The target is a MOSC domain-containing protein from Actinomycetes, possibly one domain of a longer chain. Its binding site combines an acidic helical face, a loop with a nonpolar patch, the N-terminal segment and an arginine on a nearby strand.

Target sequence: MTPYDGPGIVRVEIVALLVSPVHAYEGRPADGPRADPLDGVVDRVSVRAGLGLVGDRYFNQAVHRKGAVTFFAAEALDALTGELGWPEGPDPHLLRRNVVLRGFPVDELAARRLPSGERVDGARFALDSGAGPVRFQAHRPANPCAWMDSVLGAGAFKGLRGRGGIRCEPLDDGQLSLGPARLELLG

Starting antibody Fv: VH: EVQLVQSGAEVKKPGSSVKVSCKASGYRFRFAVISWVRQAPGQGLEWMGVILIFLDAANYAQKFQGRVTITADESTSTAYMELSSLRSEDTAVYYCARSWAGYYPTLQYWGQGTLVTVSS VL: NFMLTQPHSVSESPGKTVTISCTRSSGSIGSYSVQWYQQRPGSAPTTVIYENNERPSGVPDRFSGSIDSSSNSASLTISGLKTEDEADYYCQSTGVNRLYLVFGGGTKLTVL

Backbone model:
């Protein structure tokens, strides 16, 4: 009811879900995407522990286990839109991140190196969009690629540096759905 | 509990600059979203801009673009708004307002306001 | 690039009900959240309604908010008016860039 629900639990919104069997952004950006980048927009998805999102290009791929589910902060796209003077922001599904969240600084969850040189593991968090919590282990950042300029607009590639989202490993089976959700920081 | 304490009133000459501070207490300053809103005497509320502290990213109302700079210092949990090239029309009470990120654009907590008077 | 238009003033007797309108000039009002703020003289604004119809803790349930898609407007309704409700009231929303906030011009409520 209050603006903040309690220590370690925050209100968020899942504003976009993308699940696609194909890698649309392959080859040269000048040649255009290999598939419609907006094929794969869904309003819900099944999550499988250790495997990823059912129907996604990263599902059950051993080399992608630690990045099987990608998250992005909607606020990063909002900020980019204002910085570049765009009249409105692009469709967040064009980012081709699996889950776009509003209300949480997603990039803060990534594994990182402190100024001292010490490595800090990515955070664990749970996301509950109505069907119970699903835990994730965050790993390395999801870096923007050169396609960002061609699909979002000039300046997007550089402008998303450091705020391109995170690569995560699901720890539970469950479901994610568009709309209101709760995010719990686990450590 | 969340509190926002702003710097004291200022009297400025036309053409100068003012920098108003907003010290935030409470939980997770880095996750906050801080807006600046001003109110000229007898007038309504006017949004000036916002900073997303986690992203170190500020966005400004077009009216103030080029004259306003919004920053934050995480080590002191303090946000700042600097307005340059002041003129008499900039006489106003300047508020900082904080949103927890999941509740933006709701301005959940407001500072007490800082009166800036621009006179010759 | 839009405006929120409010009446300049409204008045009503104690115990009665008042409604303050907030009309959006472009874009569907239902696509963006609407907040309402109360400001008493000499004080900072406080939130009385957020996200169209939600009340912060401590705001009496005689304050309510609503949306009317057909007139592209939001309304703040205050029932059981008390003299302490005399204040300025502002609506607020966003545009397509959700970082950019716009306030209505404000409504002075007088409780006679």
């Amino acid at each position: 009811m209050t603006p903040y629900d309690g220590p370690g639990i925050v209100r968020v919104e899942i504003v976009a879900l993308l699940v696609s069997p194909v890698h649309a952004y392959e080859g040269r950006p000048a040649d255009g995407p290999r598939a419609d980048p907006l094929d794969g927009v869904v309003d819900r998805v099944s999550v499988r522990a250790g495997l990823g999102l059912v129907g996604d290009r990263y599902f059950n791929q051993a080399v992608h286990r630690k990045g099987a589910v990608t998250f992005f902060a909607a606020e990063a796209l909002d900020a980019l839109t204002g910085e570049l003077g765009w009249p409105e922001g692009p469709d967040p599904h064009l980012l081709r991140r699996n889950v776009v969240l509003r209300g949480f600084p997603v990039d803060e969850l990534a594994a990182r190196r402190l100024p001292s040189g010490e490595r800090v593991d990515g955070a664990r968090f749970a996301l509950d969009s109505g069907a119970g919590p699903v835990r994730f282990q965050a790993h390395r950042p999801a870096n923007p690629c050169a396609w960002m300029d061609s699909v979002l607009g000039a300046g997007a590639f550089k402008g998303l540096r450091g705020r391109g989202g995170i690569r995560c490993e699901p720890l539970d089976d469950g479901q994610l759905s568009l709309g209101p959700a709760r995010l719990e920081l686990l450590g | 509990e969340v509190q926002l304490v702003q710097s004291g009133a200022e009297v400025k000459k036309p053409g100068s600059s003012v920098k108003v501070s907003c010290k935030a207490s409470g939980y997770r300053f880095r996750f906050a979203v801080i807006s600046w809103v001003r109110q000229a005497p007898g007038q309504g509320l006017e949004w000036m801009g916002v900073i997303l502290i986690f992203l170190d990213a500020a966005n400004y109302a077009q009216k103030f673009q080029g004259r306003v700079t919004i920053t934050a210092d995480e080590s002191t949990s303090t946000a700042y708004m600097e307005l340059s090239s002041l003129r008499s029309e900039d006489t106003a009470v300047y508020y900082c307002a904080r949103s927890w990120a999941g509740y933006y654009p709701t301005l959940q907590y407001w500072g007490q306001g800082t009166l800036v008077t621009v006179s010759s | 690039n839009f405006m929120l238009t409010q009446p300049h003033s409204v008045s009503e007797s104690p115990g009665k009900t008042v409604t303050i309108s907030c009309t959006r000039s472009s874009g569907s009002i239902g696509s963006y959240s609407v907040q309402w703020y109360q400001q008493r003289p000499g004080s900072a604004p406080t939130t009385v309604i957020y996200e169209n119809n939600e009340r912060p803790s401590g705001v009496p349930d005689r304050f309510s908010g609503s949306i009317d898609s057909s007139s592209n407007s939001a309304s703040l309704t205050i029932s059981g008016l008390k003299t302490e409700d005399e204040a300025d009231y502002y609506c607020q929303s966003t545009g397509v860039n959700r970082l950019y906030l716009v306030f209505g011009g404000g409504t002075k409520l007088t409780v006679l």

Numbering is sequential along each chain and follows no antibody scheme. Binder residues are marked VH or VL, and all others belong to the target. Every structure and binding effect here is computed, and none is measured.

In the starting model, VH Phe31 and VH Phe54 lie against the loop around Pro105, while VH Leu55 and VL Leu99 rest on the acidic helix. Salt bridges join VH Arg30 to Glu108 and VL Glu51 to Arg11. This Fv is the initial working design, against which each variant is judged until a better one replaces it.

Proline in place of VH Tyr109, in CDR-H3, is predicted to weaken binding greatly. The tyrosine only grazes Pro3, yet the variant cannot be placed reliably on the target. So small a contact does not explain the loss. Proline restricts the backbone and removes its amide hydrogen, which may distort the base of the loop.

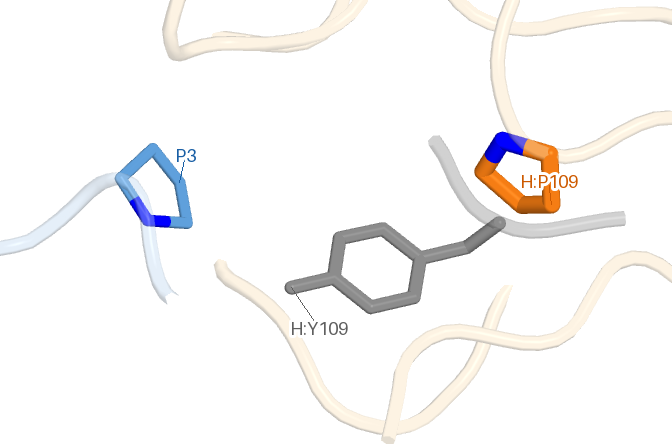
Proline in place of VH Tyr109 near target Pro3, with the old side chain gray, the new one orange and the target blue. Dashes in these pictures mark polar contacts in a single prediction; only those that persist from model to model count as bonds in the text.

Proline in place of VH Trp100, also in CDR-H3, is computed to be strongly unfavorable. The tryptophan lies against Tyr4, and with proline no dependable complex emerges. Either the missing ring or a strained backbone could be responsible, and this substitution alone cannot separate them.

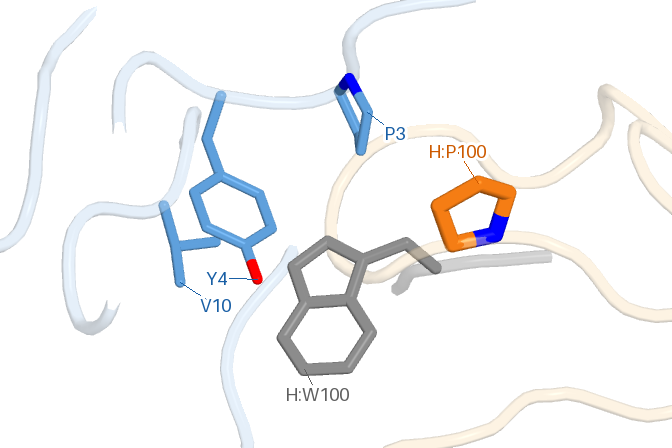
Proline in place of VH Trp100, with target Pro3, Tyr4 and Val10.

With serine in place of VH Ala57, in CDR-H2, predicted affinity is higher. Alanine sits at the fringe of Ala79, Glu83 and Arg163, whereas serine forms a hydrogen bond to Glu83. Elsewhere, VL Asn97 gains a hydrogen bond to the backbone of Asp78. The hydroxyl probably helps by giving the carboxylate a partner while adding little bulk. VH Ser57 joins the working design.

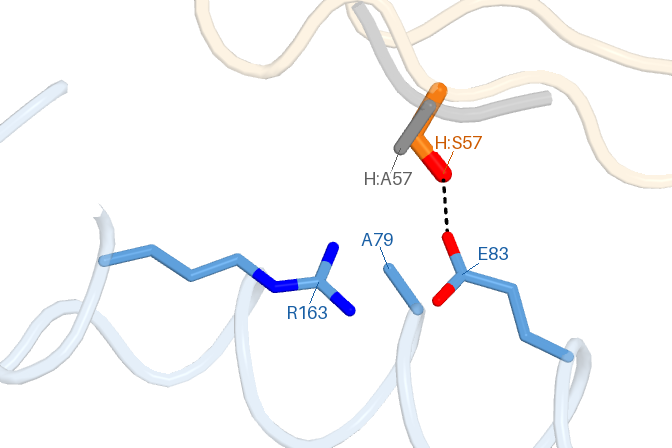
Serine in place of VH Ala57, with target Ala79, Glu83 and Arg163.

Glycine in place of VH Ala101, in CDR-H3, is predicted to impair binding severely. The alanine rests against Gly103, and the glycine variant has no well-defined bound position. Removing the methyl group probably costs nonpolar contact and also makes the loop more flexible.

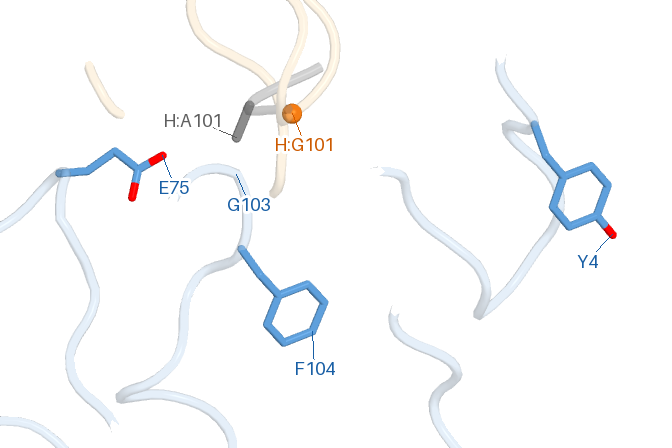
Glycine in place of VH Ala101, with target Tyr4, Glu75, Gly103 and Phe104.

At the neighboring position, leucine in place of VH Gly102 gives much lower predicted affinity. The glycine backbone forms a hydrogen bond with Arg11, while the leucine model is too uncertain to assign contacts. A branched side chain may not fit here, or the loop may need backbone angles that only glycine adopts easily.

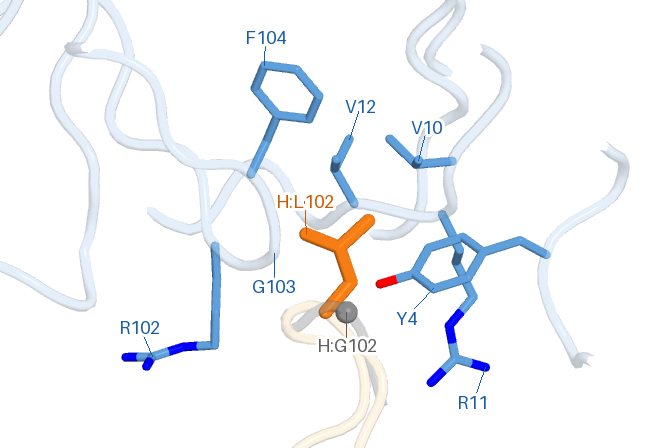
Leucine in place of VH Gly102, overlaid on the working design's pose, with target Tyr4, Val10 to Val12 and Arg102 to Phe104.

Aspartate in place of VH Gly102 is computed to be highly unfavorable. A carboxylate could in principle pair with Arg11, but no credible complex replaces the one held by the glycine backbone. Since nonpolar and charged side chains both fare badly, limited space or backbone geometry is a likelier cause than polarity.

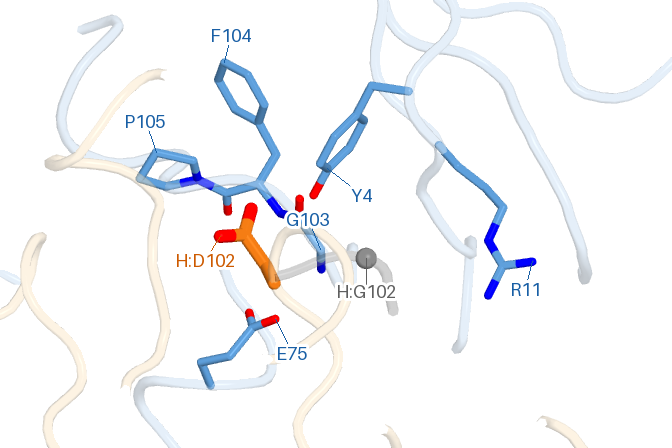
Aspartate in place of VH Gly102, overlaid on the working design's pose, with target Tyr4, Arg11, Glu75 and Gly103 to Pro105.

Threonine in place of VL Leu99, in CDR-L3, is predicted to weaken binding sharply. Leucine covers Asp78 and Ala79 on the helix, and the threonine variant finds no convincing fit. Even an acidic helix exposes carbon surface, which the shorter, more polar threonine may be unable to cover.

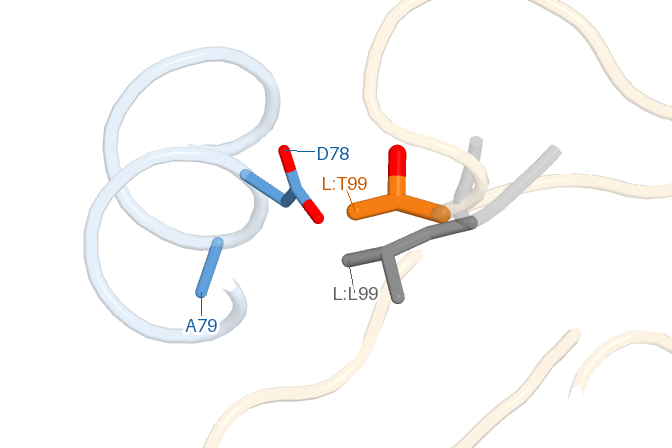
Threonine in place of VL Leu99, overlaid on the working design's pose, with target Asp78 and Ala79.

Tyrosine in place of VH Leu55, in CDR-H2, leaves predicted affinity about the same. The ring keeps leucine's contacts with Glu75, Ala76 and Arg163 and reaches Pro105, and the residue forms a hydrogen bond to Asp107. VH Phe31 also gains contact with Glu108. However, VH Ala101 loses its contact with Gly103, and the hydrogen bonds from VH Gly102 to Arg11 and from VL Asn97 to Asp78 disappear. The gains and losses appear to cancel, and the working design keeps leucine.

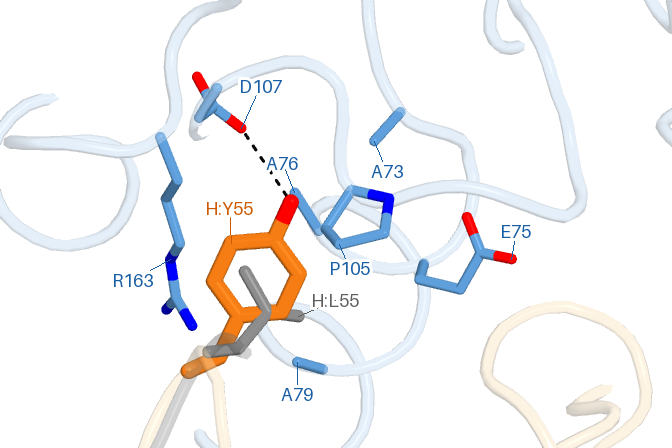
Tyrosine in place of VH Leu55, with target Glu75, Ala76, Pro105, Asp107 and Arg163.

With glycine in place of VH Ser57, predicted affinity is far lower. The hydroxyl that bonds to Glu83 is gone, and the bound arrangement becomes uncertain. Alanine also lacks that hydroxyl yet supports a complex, so added flexibility in CDR-H2 or the loss of the remaining side-chain carbon probably contributes.

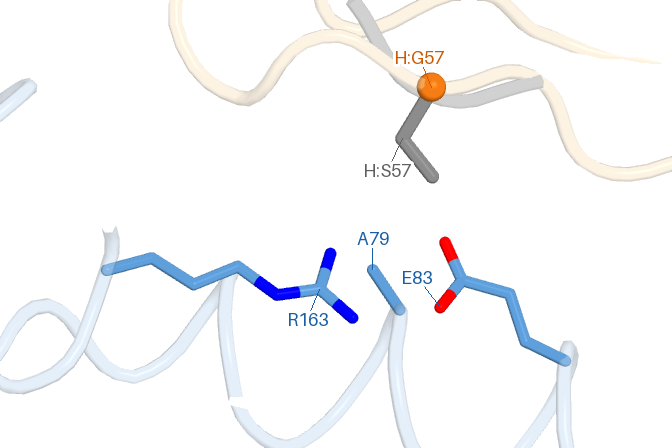
Glycine in place of VH Ser57, overlaid on the working design's pose, with target Ala79, Glu83 and Arg163.

Arginine in place of VH Ser57 is predicted to impair binding greatly. Serine's hydrogen bond to Glu83 is given up, and no trustworthy model shows a salt bridge replacing it. Arginine may be too long for this space, and nearby Arg163 could repel it.

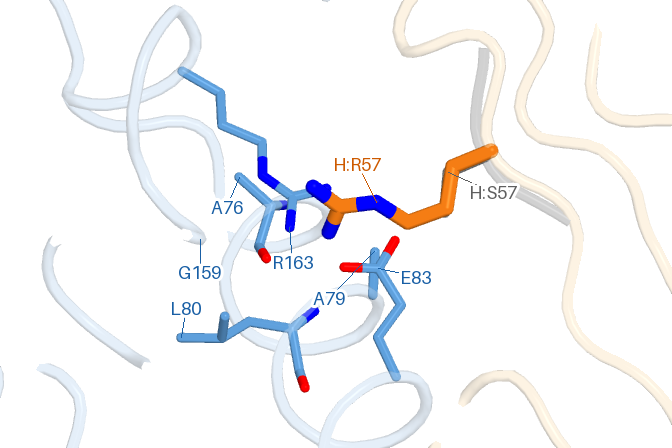
Arginine in place of VH Ser57, overlaid on the working design's pose, with target Ala76, Ala79, Leu80, Glu83, Gly159 and Arg163.

Serine in place of VH Arg28, in CDR-H1, is computed to be very unfavorable. The arginine bonds to Tyr4 in the starting model, but in the working design it only brushes Gly8 and Leu185. The serine variant cannot be positioned with confidence, which these slight contacts do not explain. Losing a positive charge against an acidic target is one possible cause.

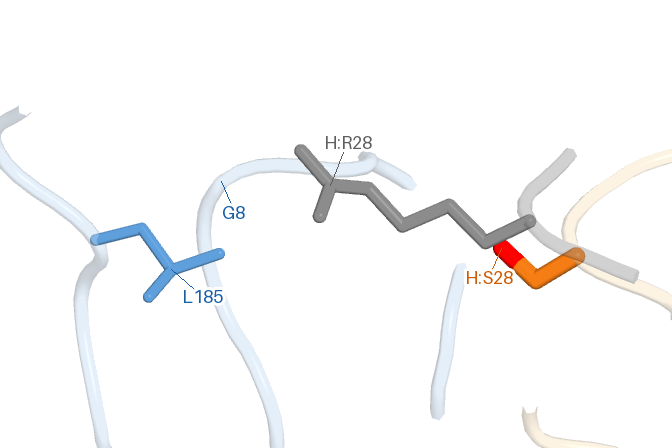
Serine in place of VH Arg28, with target Gly8 and Leu185.

Leucine in place of VH Ala101 is predicted to strengthen binding greatly. Where alanine reaches only Gly103, leucine lies against Glu75, Gly103, Phe104 and Pro105, and VH Phe54 gains contact with Ala73. The larger side chain appears to fill space between the nonpolar loop and the helix. This fits the order at the position, with glycine below alanine and alanine below leucine. The working design now carries VH Leu101 alongside VH Ser57.

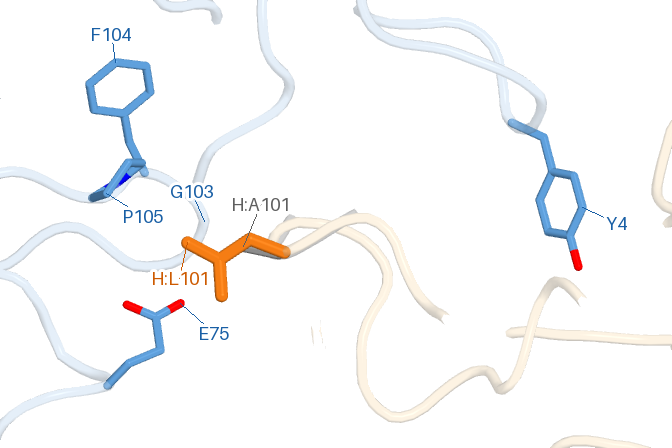
Leucine in place of VH Ala101, with target Tyr4, Glu75, Gly103, Phe104 and Pro105.

Serine in place of VH Trp100 is computed to be roughly neutral. In the current working design, tryptophan lies along Asp5, Gly6 and Pro7, and serine trades that packing for a hydrogen bond to Asp5. The ring thus seems dispensable, suggesting that proline's penalty comes from the backbone, although the two substitutions are made in different backgrounds. Tryptophan stays.

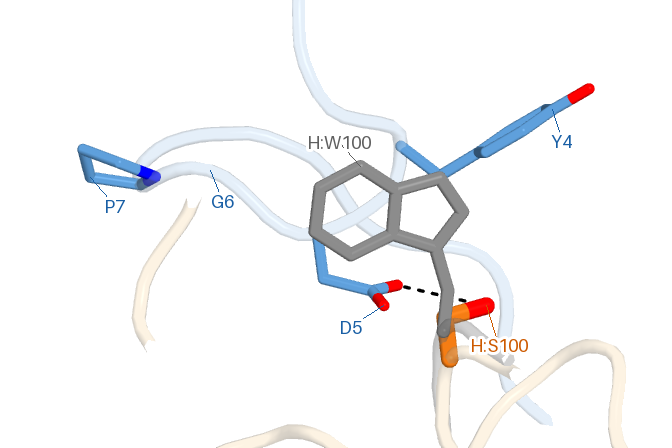
Serine in place of VH Trp100, with target Tyr4, Asp5, Gly6 and Pro7.

With tyrosine in place of VH Ser57, predicted affinity is much lower. Tyrosine lies against Ala79, Gly82 and Glu83, but its hydrogen bond goes to the backbone of Glu83 instead of the side chain. The added packing apparently does not make up for a small, well-placed hydroxyl, and as with arginine, bulk may be the difficulty. Serine is retained.

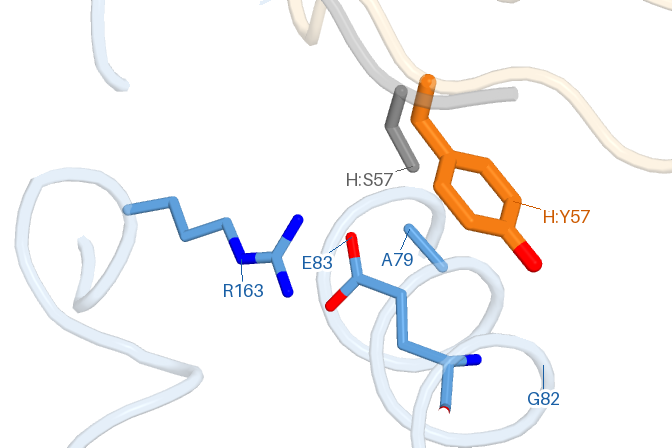
Tyrosine in place of VH Ser57, with target Ala79, Gly82, Glu83 and Arg163.

The best design overall has serine in place of VH Ala57 and leucine in place of VH Ala101. Its predicted affinity is far higher than that of the starting Fv, and its interface is modelled with confidence.

Final sequence: VH: EVQLVQSGAEVKKPGSSVKVSCKASGYRFRFAVISWVRQAPGQGLEWMGVILIFLDSANYAQKFQGRVTITADESTSTAYMELSSLRSEDTAVYYCARSWLGYYPTLQYWGQGTLVTVSS VL: NFMLTQPHSVSESPGKTVTISCTRSSGSIGSYSVQWYQQRPGSAPTTVIYENNERPSGVPDRFSGSIDSSSNSASLTISGLKTEDEADYYCQSTGVNRLYLVFGGGTKLTVL

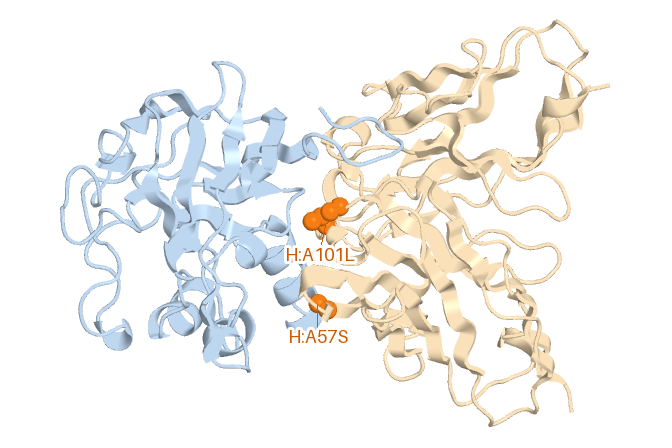
The whole final complex, with the target pale blue, the binder pale orange, and VH Ser57 and VH Leu101 as orange spheres.

Against this target, the predictions favor nonpolar cover over Gly103 to Pro105, supplied by VH Leu101, VH Phe31 and VH Phe54. Along the helix, they favor a small hydrogen-bond donor at VH 57 for Glu83, and leucine over threonine at VL 99. The final model keeps the salt bridges to Glu108 and Arg11, while VH Tyr103, VH Gln108 and VH Tyr109 bond to the target's N-terminal backbone. VH 55 accepts leucine or tyrosine, and VH 100 tryptophan or serine. The predictions also favor keeping VH Arg28 and VH Gly102, although neither makes a clear contact in the final model. They argue against proline at VH 100 or 109, glycine at VH 57 or 101, and large side chains at VH 57.